A phenylalanine at the end of a helix is the most distinctive residue of this site, offering a binder both an aromatic ring and a backbone within hydrogen-bonding reach. It belongs to an antibiotic biosynthesis monooxygenase family protein from Flavobacteriaceae, here the target of a 66-residue, two-helix minibinder. All structures and binding effects below are computed, so read them as predictions rather than measurements.

Target sequence: MIVRVFTAEVPKNLHAEFESKFKEISVPLVQGQQGLIRLEIARPTQWNPDTFSMISYWSSEEDIRLFAGEQWNKAHIPAGMEKYIQSCSVQHFEQIGLYAGDGPIK

Starting binder: SLIREMQEANREAMWAFMSGVQRAFDYLDALGGEEAAEGKEALARFRDENLARFNSLRRELRRLAQ

The two are predicted to dock like this:
């Protein structure tokens, strides 16, 4: 199982507009892909003030390649996002464990 | 191989389709109002239906590649 971590740096004045596009375009595009197990998106915090993230969990590298193409392991700004994304990164990890929170019972 | 070329073509068509959907959302956002809100709901359904078709073809092409 592969964990794909995408991050994008977006100018502060474009955060709200980008977040809307992230939900309207990026999430539906990824959410339906064969081999996708889980998808998480996040907005910046004060500790990371201009960076959005998409963390996705995939059954295999082949599934990612069929989604992202032959350059799947290289960051590039998605078509249509050039207005928003100043820079981005992508990293891939092999998952070695998945644990749910077991919060208060009762 | 021909199957791999078809897999790449399907992927490219899916991304191009979503680029068009993005432009359509931009148009509706600029219009605003209740009519645009109804249009965005219809566009979201249209987006989802067509993404499902791209994903269905991807599954079939992967089966054929085995």
């Amino acid at each position: 199982m592969i964990v794909r971590v995408f991050t994008a740096e977006v100018p502060k004045n474009l955060h709200a507009e980008f977040e809307s596009k992230f939900k309207e375009i990026s999430v539906p595009l990824v959410q339906g892909q064969q081999g996708l197990i889980r998808l998480e998106i996040a907005r910046p915090t004060q500790w990371n003030p201009d960076t959005f993230s998409m963390i996705s969990y995939w059954s295999s590298e082949e599934d990612i390649r069929l989604f992202a193409g032959e350059q799947w392991n290289k960051a590039h700004i998605p078509a249509g996002m050039e207005k928003y994304i100043q820079s981005c990164s992508v990293q891939h990890f092999e998952q070695i464990g998945l644990y749910a929170g077991d919060g208060p019972i009762k | 191989s021909l199957i791999r070329e078809m897999q790449e073509a399907n992927r490219e068509a899916m991304w191009a389709f979503m680029s068009g959907v993005q432009r359509a959302f931009d148009y509706l956002d600029a219009l605003g109002g209740e009519e645009a809100a109804e249009g965005k709901e219809a566009l979201a359904r249209f987006r989802d239906e067509n993404l499902a078709r791209f994903n269905s073809l991807r599954r079939e092409l992967r089966r054929l590649a085995q």

That phenylalanine is the target's Phe67. With Ile25, Pro28, Leu29 and Leu66 it forms a nonpolar strip, flanked by Lys21 and Glu24 at one end and Gln33, Glu62 and Asp63 at the other. Each round makes replacements in the binder's best design so far, the template, and they carry forward only if the variant beats it.

## Round 1: Shorter side chains

What does R11V/V21A/R59L do to the starting binder?

Result: Predicted binding is greatly reduced. The variant has no reliable docked model, so only the old contacts can guide us. Binder Arg11 lies along target Leu66 through Gly69, Val21 grazes target Ile25, and Arg59 rests against target Gln34. Shorter side chains may fall short of these partners.

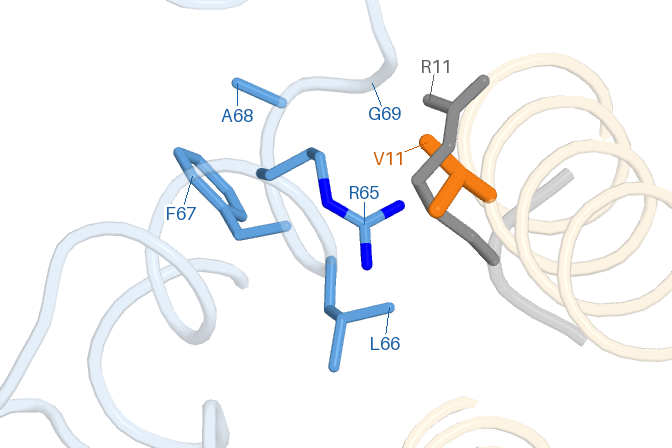
R11V near target Leu66 to Gly69, with the old side chain gray, the new one orange and target residues blue. Only one of the repeated predictions is pictured each time, with dashes for its possible hydrogen bonds; the text counts only contacts that most of the models share.

## Round 2: Leucines and an asparagine

How does R11L/N55L/R58N compare?

Result: It comes out behind in the prediction. Binder Leu11 keeps target Leu66 and Phe67 but misses Ala68 and Gly69. Leu55 touches target Gly32 and Gln33 without the old hydrogen bonds. Asn58 gives up arginine's salt bridge to target Asp63 and its hydrogen bonds around Gln33. The loss of this polar network is a plausible cause.

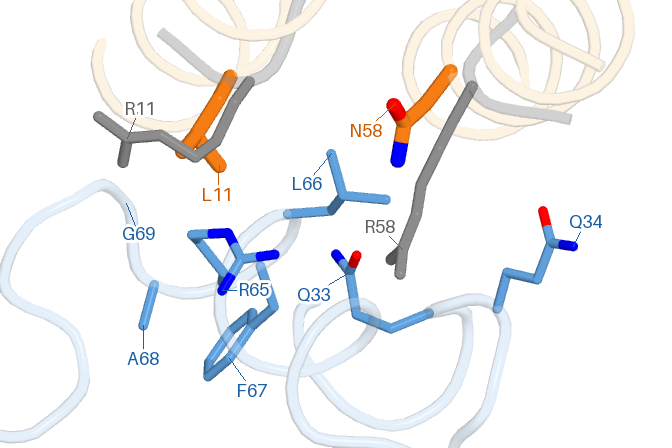
R11L and R58N with target Gln33, Gln34 and Arg65 to Gly69.

## Round 3: A leucine and two glutamates

What follows from Q22L/R23E/S56E?

Result: Predicted affinity rises. Binder Gln22 touches target Ile25 and hydrogen-bonds to the Gly80 backbone. Leu22 gives up that bond but nestles among target Lys21, Ile25, Gly80 and Met81, a largely nonpolar setting that seems to suit it. Neither new glutamate makes a lasting target contact, though either could contribute indirectly. All three replacements enter the template.

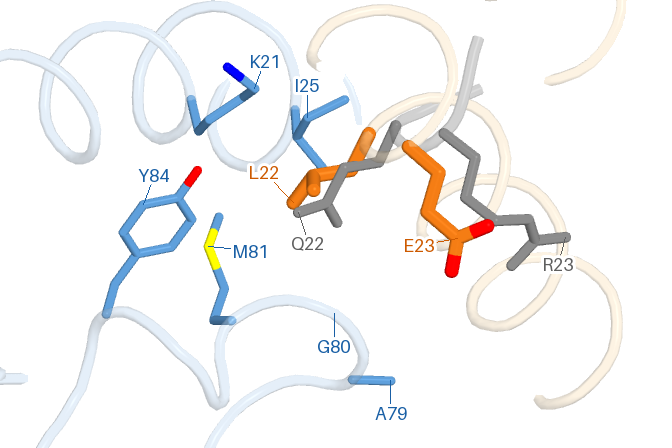
Q22L and R23E with target Lys21, Ile25, Gly80 and Met81.

## Round 4: Aromatics and an acid

Is F25Y/L51E/R62W an improvement?

Result: The set is predicted to be very damaging, and no convincing complex emerges. In the template, binder Leu51 covers target Pro28 and Leu29, probably a poor place for a charge. Tryptophan cannot reproduce Arg62's salt bridges to target Glu62 and Asp63, and Tyr25 adds a hydroxyl to a ring that lies against target Glu24 and Ile25.

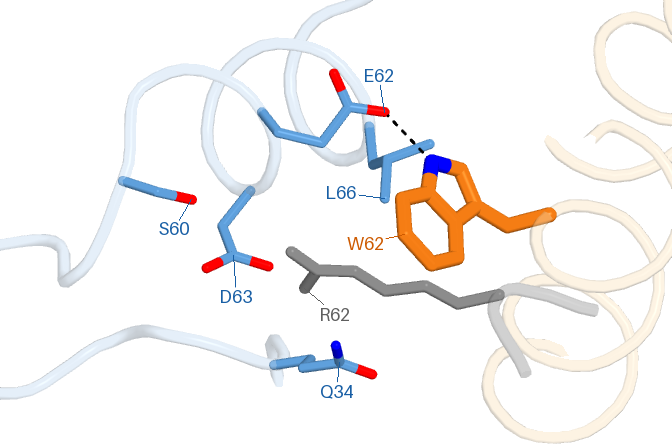
R62W beside target Glu62, Asp63 and Leu66.

## Round 5: Other hydrophobic shapes

How does the site take M18F/L22F/L51M?

Result: Predicted affinity falls steeply. Binder Phe18 still meets target Ile25 and Leu29, but Phe22 loses target Lys21 and Met51 loses target Pro28. Binder Asn55 also drops its hydrogen bond to target Gln33. Every replacement is nonpolar, which suggests that shape matters here as well as oiliness.

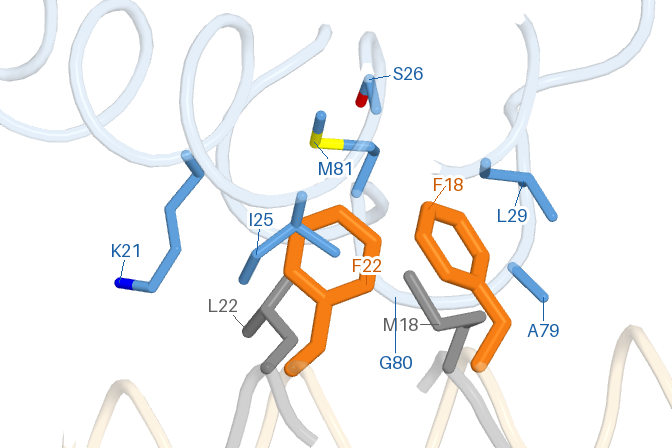
L22F and M18F with target Lys21, Ile25, Leu29, Gly80 and Met81.

## Round 6: Methionine and tryptophan

What happens with L22M/R62W?

Result: The variant finishes far behind in the prediction. Binder Met22 keeps all of leucine's partners. Trp62 hydrogen-bonds to target Glu62 and leans on Leu66, but the salt bridges are gone. Binder Gln7 and Arg11 also lose target Leu66, and Arg11 loses Phe67, so the trouble may lie at this end of the interface.

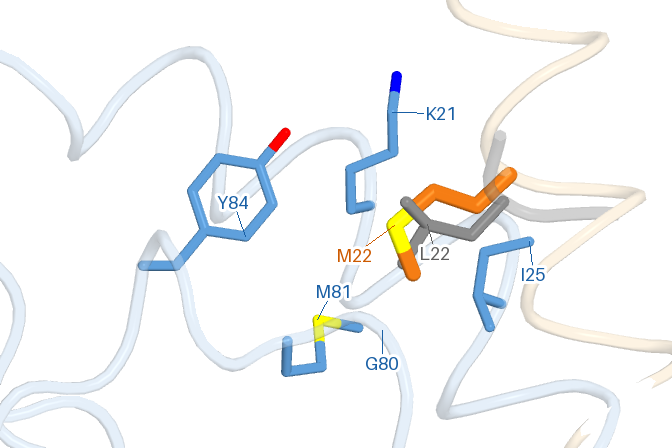
L22M among target Lys21, Ile25, Gly80 and Met81.

## Round 7: Along the first helix

Where does E8P/L22I/F25Y lead?

Result: It is predicted to impair binding severely, with no trustworthy placement on the target. Binder Glu8 has no regular target partner, but proline tends to break a helix. Isoleucine branches closer to the backbone than Leu22 and may fit differently against target Ile25. Tyr25's own effect cannot be separated from these.

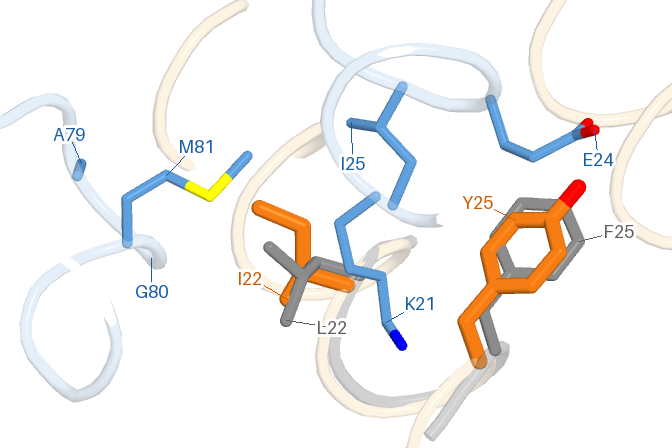
L22I and F25Y near target Lys21, Glu24, Ile25 and Met81.

## Round 8: Like for like

Does keeping the charges the same, as in D48E/R62K, help or hurt?

Result: Predicted binding is sharply reduced. Binder Glu48 loses aspartate's faint touch on target Pro28. Lys62 keeps the salt bridge to target Asp63 but only rests against Glu62. Farther off, binder Met18 loses target Ile25 and Met14 loses target Gln33. These modest changes do not readily explain so large a drop.

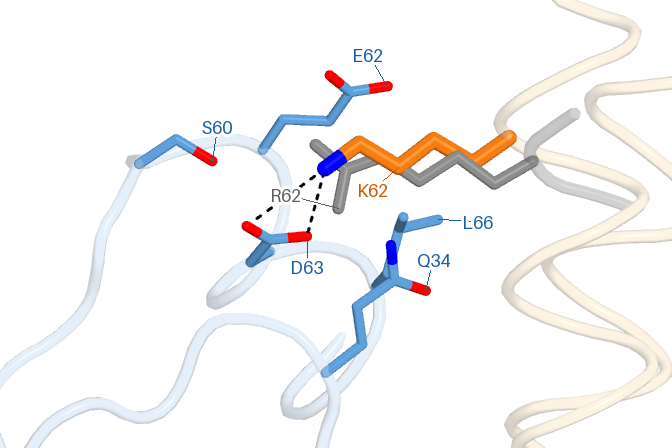
R62K beside target Glu62, Asp63 and Leu66.

## Round 9: Aromatic rings

What is the effect of L22F/K40F/R62Y?

Result: Predicted affinity plunges, and the binder finds no dependable position. The template's Lys40 pairs with target Glu24, and its Arg62 with target Glu62 and Asp63. Uncharged rings can form none of these salt bridges, and Phe22 may also fit less well than leucine.

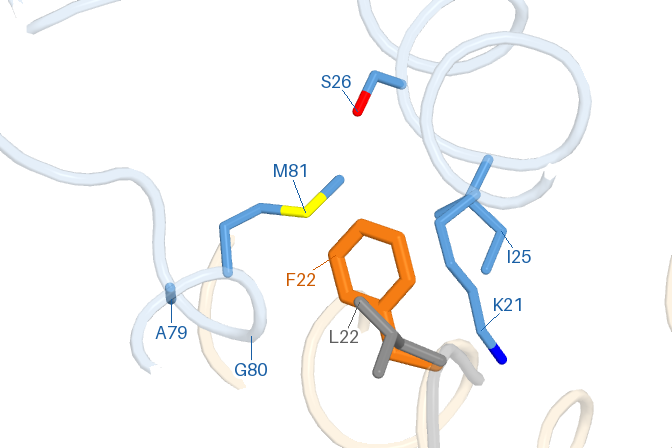
L22F near target Lys21, Ile25, Gly80 and Met81.

## Round 10: Glutamine and phenylalanine

How does R11Q/N55F fare?

Result: It is predicted to be highly damaging. Binder Gln11 hydrogen-bonds to the backbone of target Phe67 but no longer reaches Ala68 or Gly69. Phe55 covers target Gly32 and Gln33 without asparagine's hydrogen bonds. As with Leu55 earlier, a nonpolar group may leave those polar partners unsatisfied.

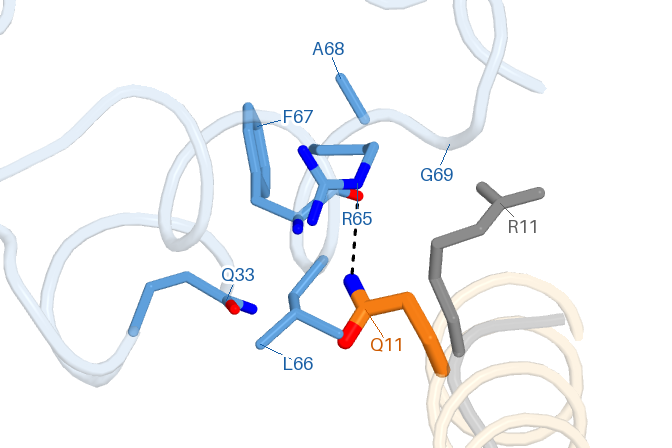
R11Q with target Leu66, Phe67, Ala68 and Gly69.

## Round 11: Charges at the edges

What does R4D/D29Y bring?

Result: The pair comes out well behind in the prediction. Binder Asp4 removes a like-charge encounter with target Arg65 but forms no stable contact. Tyr29 turns another, with target Glu24, into a hydrogen bond, at the cost of the salt bridge to target Lys21. Binder Arg11 also loses target Leu66. Relieving repulsion apparently does not make up for what goes.

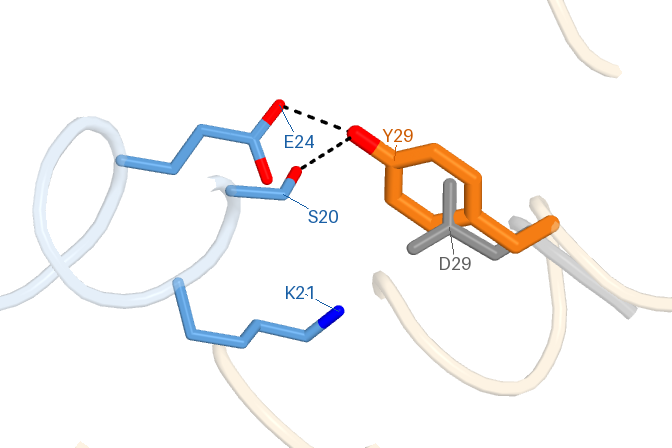
D29Y beside target Lys21 and Glu24.

## Round 12: Glutamine and glutamate

And R11Q/M18E?

Result: Predicted binding is drastically reduced, leaving no credible complex to inspect. Binder Met18 sits on target Ile25 and Leu29, where burying a carboxylate should be costly. Gln11 also appeared in the previous poor pairing with Phe55, so it may share the responsibility.

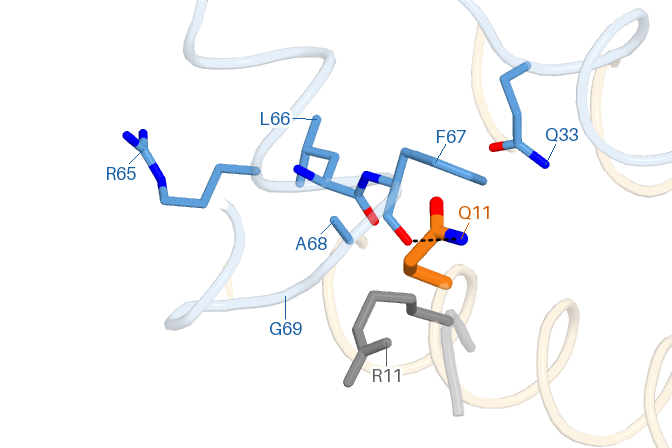
R11Q near target Leu66 to Gly69.

## Round 13: Basic residues on the second helix

What comes of E38R/R62K?

Result: Predicted binding is improved. Binder Lys62 holds the salt bridge to target Asp63 and lies against Leu66, giving up arginine's bridge to Glu62. Position 38 has no consistent target contact before or after, while binder Phe25 gains target Lys21. The same lysine fared badly alongside D48E, so its companion seems to matter, in ways the contacts do not explain. Both replacements join the template.

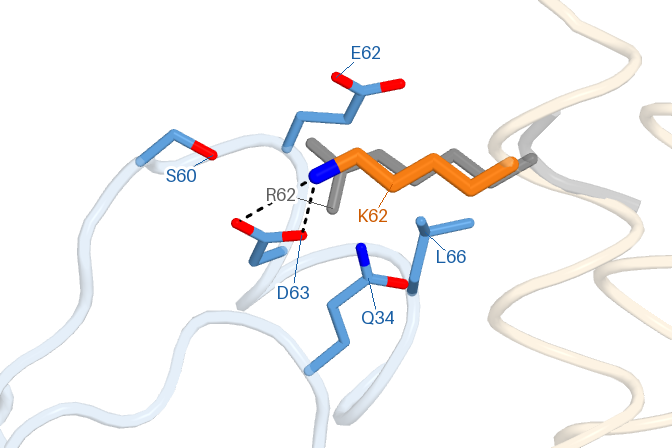
R62K with target Glu62, Asp63 and Leu66.

## Round 14: Neutral polar side chains

How does the template respond to Q7S/R47Y/R58Q?

Result: Predicted affinity falls a long way, and the docking is too uncertain to read. Binder Arg58 ties together target Gln33, Gln34, Asp63 and Leu66, and glutamine lacks its charge and reach. Arg47's hydrogen bond to the target Glu24 backbone and Gln7's contact with target Leu66 may be lost too.

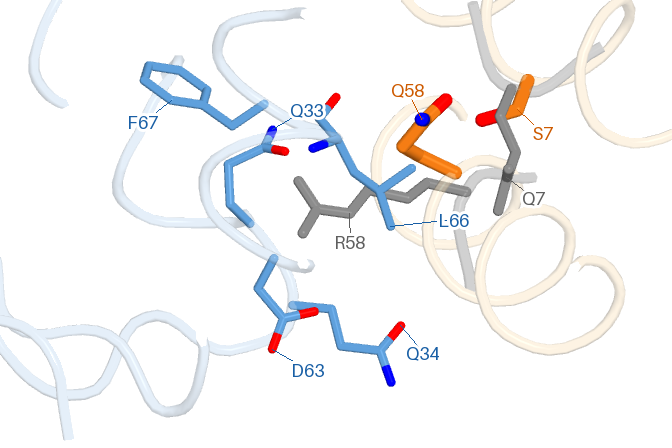
R58Q and Q7S, overlaid on the template's pose, near target Gln33, Asp63 and Leu66.

## Round 15: Asparagines and a ring

What does Q7N/D48N/K62F change?

Result: It is predicted to impair binding heavily. Binder Asn7 only skims target Leu66, and Asn48, like aspartate, hardly meets target Pro28. Phe62 lies against target Glu62 and Leu66 but cannot pair with Asp63. As with Trp62, binder Arg11 loses target Leu66 and Phe67, hinting that a ring here disturbs nearby contacts.

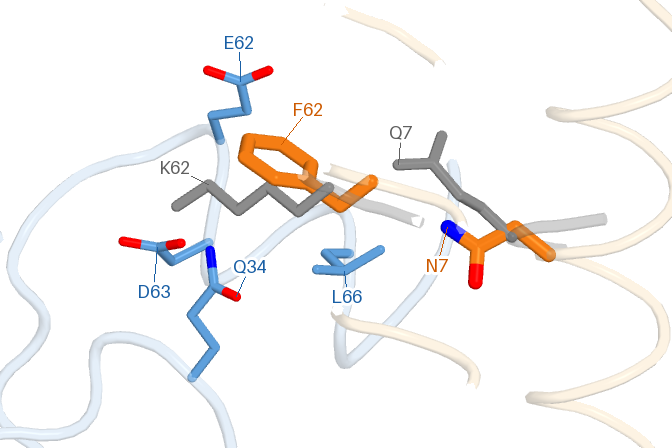
K62F and Q7N with target Glu62, Asp63 and Leu66.

## Round 16: Glycine and threonine

What is the verdict on M18G/D48T?

Result: This variant trails badly in the prediction and yields no firm binding geometry. Glycine removes the binder side chain covering target Ile25 and Leu29, and it favors helices poorly. That looks the likelier cause, although every variant that alters the peripheral Asp48 has also done badly.

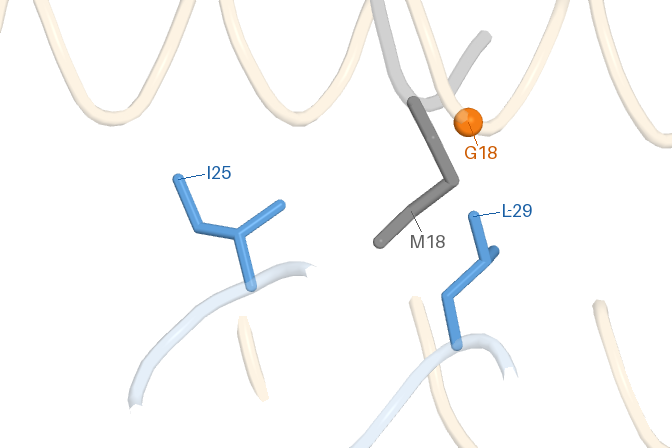
M18G near target Ile25 and Leu29.

## Round 17: Lysine and small hydroxyls

Where does R11K/D29S/R58T land?

Result: Predicted binding is reduced. Binder Lys11 keeps target Ala68 and Gly69 but lets go of Leu66 and Phe67. Ser29 loses the salt bridge to target Lys21, and Thr58 retains only target Leu66. Binder Gln7 and Glu8 gain hydrogen bonds to target Arg65 and Glu70, respectively, which seem insufficient compensation.

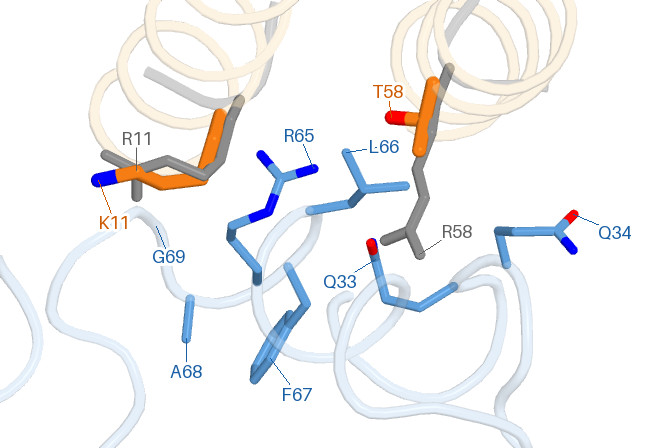
R11K and R58T with target Gln33, Gln34 and Leu66 to Gly69.

## Round 18: Polar residues mid-helix

How does M14R/W15N/A36G turn out?

Result: The set is predicted to be advantageous. Binder Asn15 just brushes target Leu29, surrendering tryptophan's contacts with Phe67 and Pro78 and its hydrogen bond to the Phe67 backbone. Arg14 takes over that bond, adds one to target Gln33, and keeps methionine's contact with Leu29. Gly36 stays clear of the target. Arginine's long stem and polar tip may suit this boundary of the nonpolar strip, though the replacements are not tested separately. All three are kept.

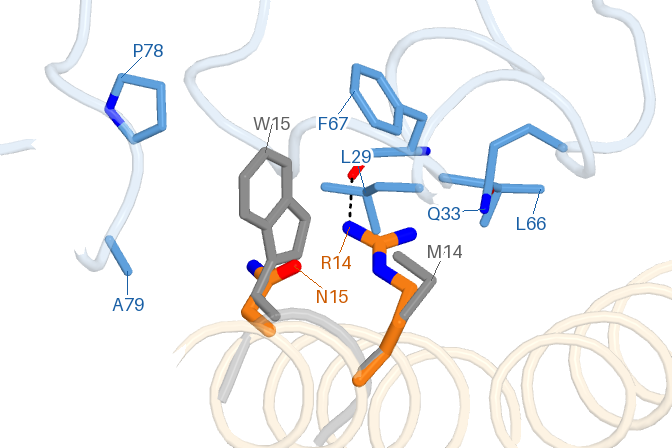
M14R and W15N with target Leu29, Gln33, Phe67 and Pro78.

## What this target asks for

The best design carries M14R/W15N/Q22L/R23E/A36G/E38R/S56E/R62K. It comes out far ahead of the start in the prediction, with a confidently modeled interface.

Final binder: SLIREMQEANREARNAFMSGVLEAFDYLDALGGEEGARGKEALARFRDENLARFNELRRELKRLAQ

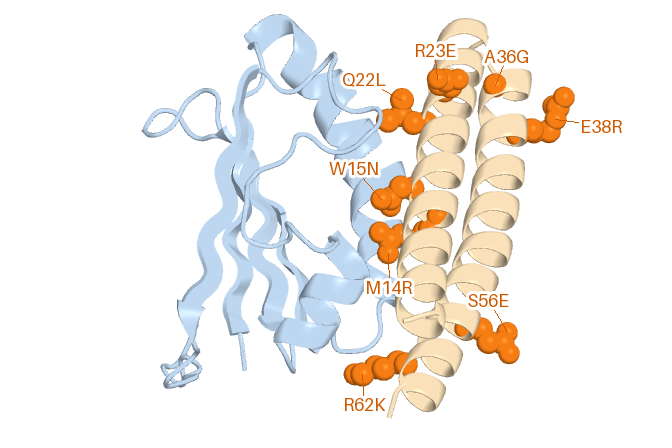
The final complex, with the target pale blue, the binder pale orange and side chains that differ from the start as orange spheres.

Because the replacements came in groups, preferences at single positions are inferences. The predictions favor a well-fitted nonpolar center: binder Met18 over target Ile25 and Leu29, Leu22 between target Ile25 and Met81, Phe25 against target Ile25, and Leu51 on target Pro28 and Leu29.

Around it, they favor long basic side chains and hydrogen-bonding groups. Binder Arg11 follows target Phe67 to Gly69, and Arg14, with the small Asn15 beside it, links target Gln33 to the Phe67 backbone. Asn55 bonds to target Gly32 and Gln33, while Arg58 and Lys62 pair with target Asp63. At the other end, binder Asp26 and Asp29 face target Lys21, and Lys40 and Arg47 engage target Glu24.

The predictions argue against charge, glycine or bulkier rings in the binder's center, proline in its first helix, shorter side chains at 11 and 58, nonpolar ones at 55, and aromatics at 62. Even conservative replacements are best judged together with the changes that accompany them.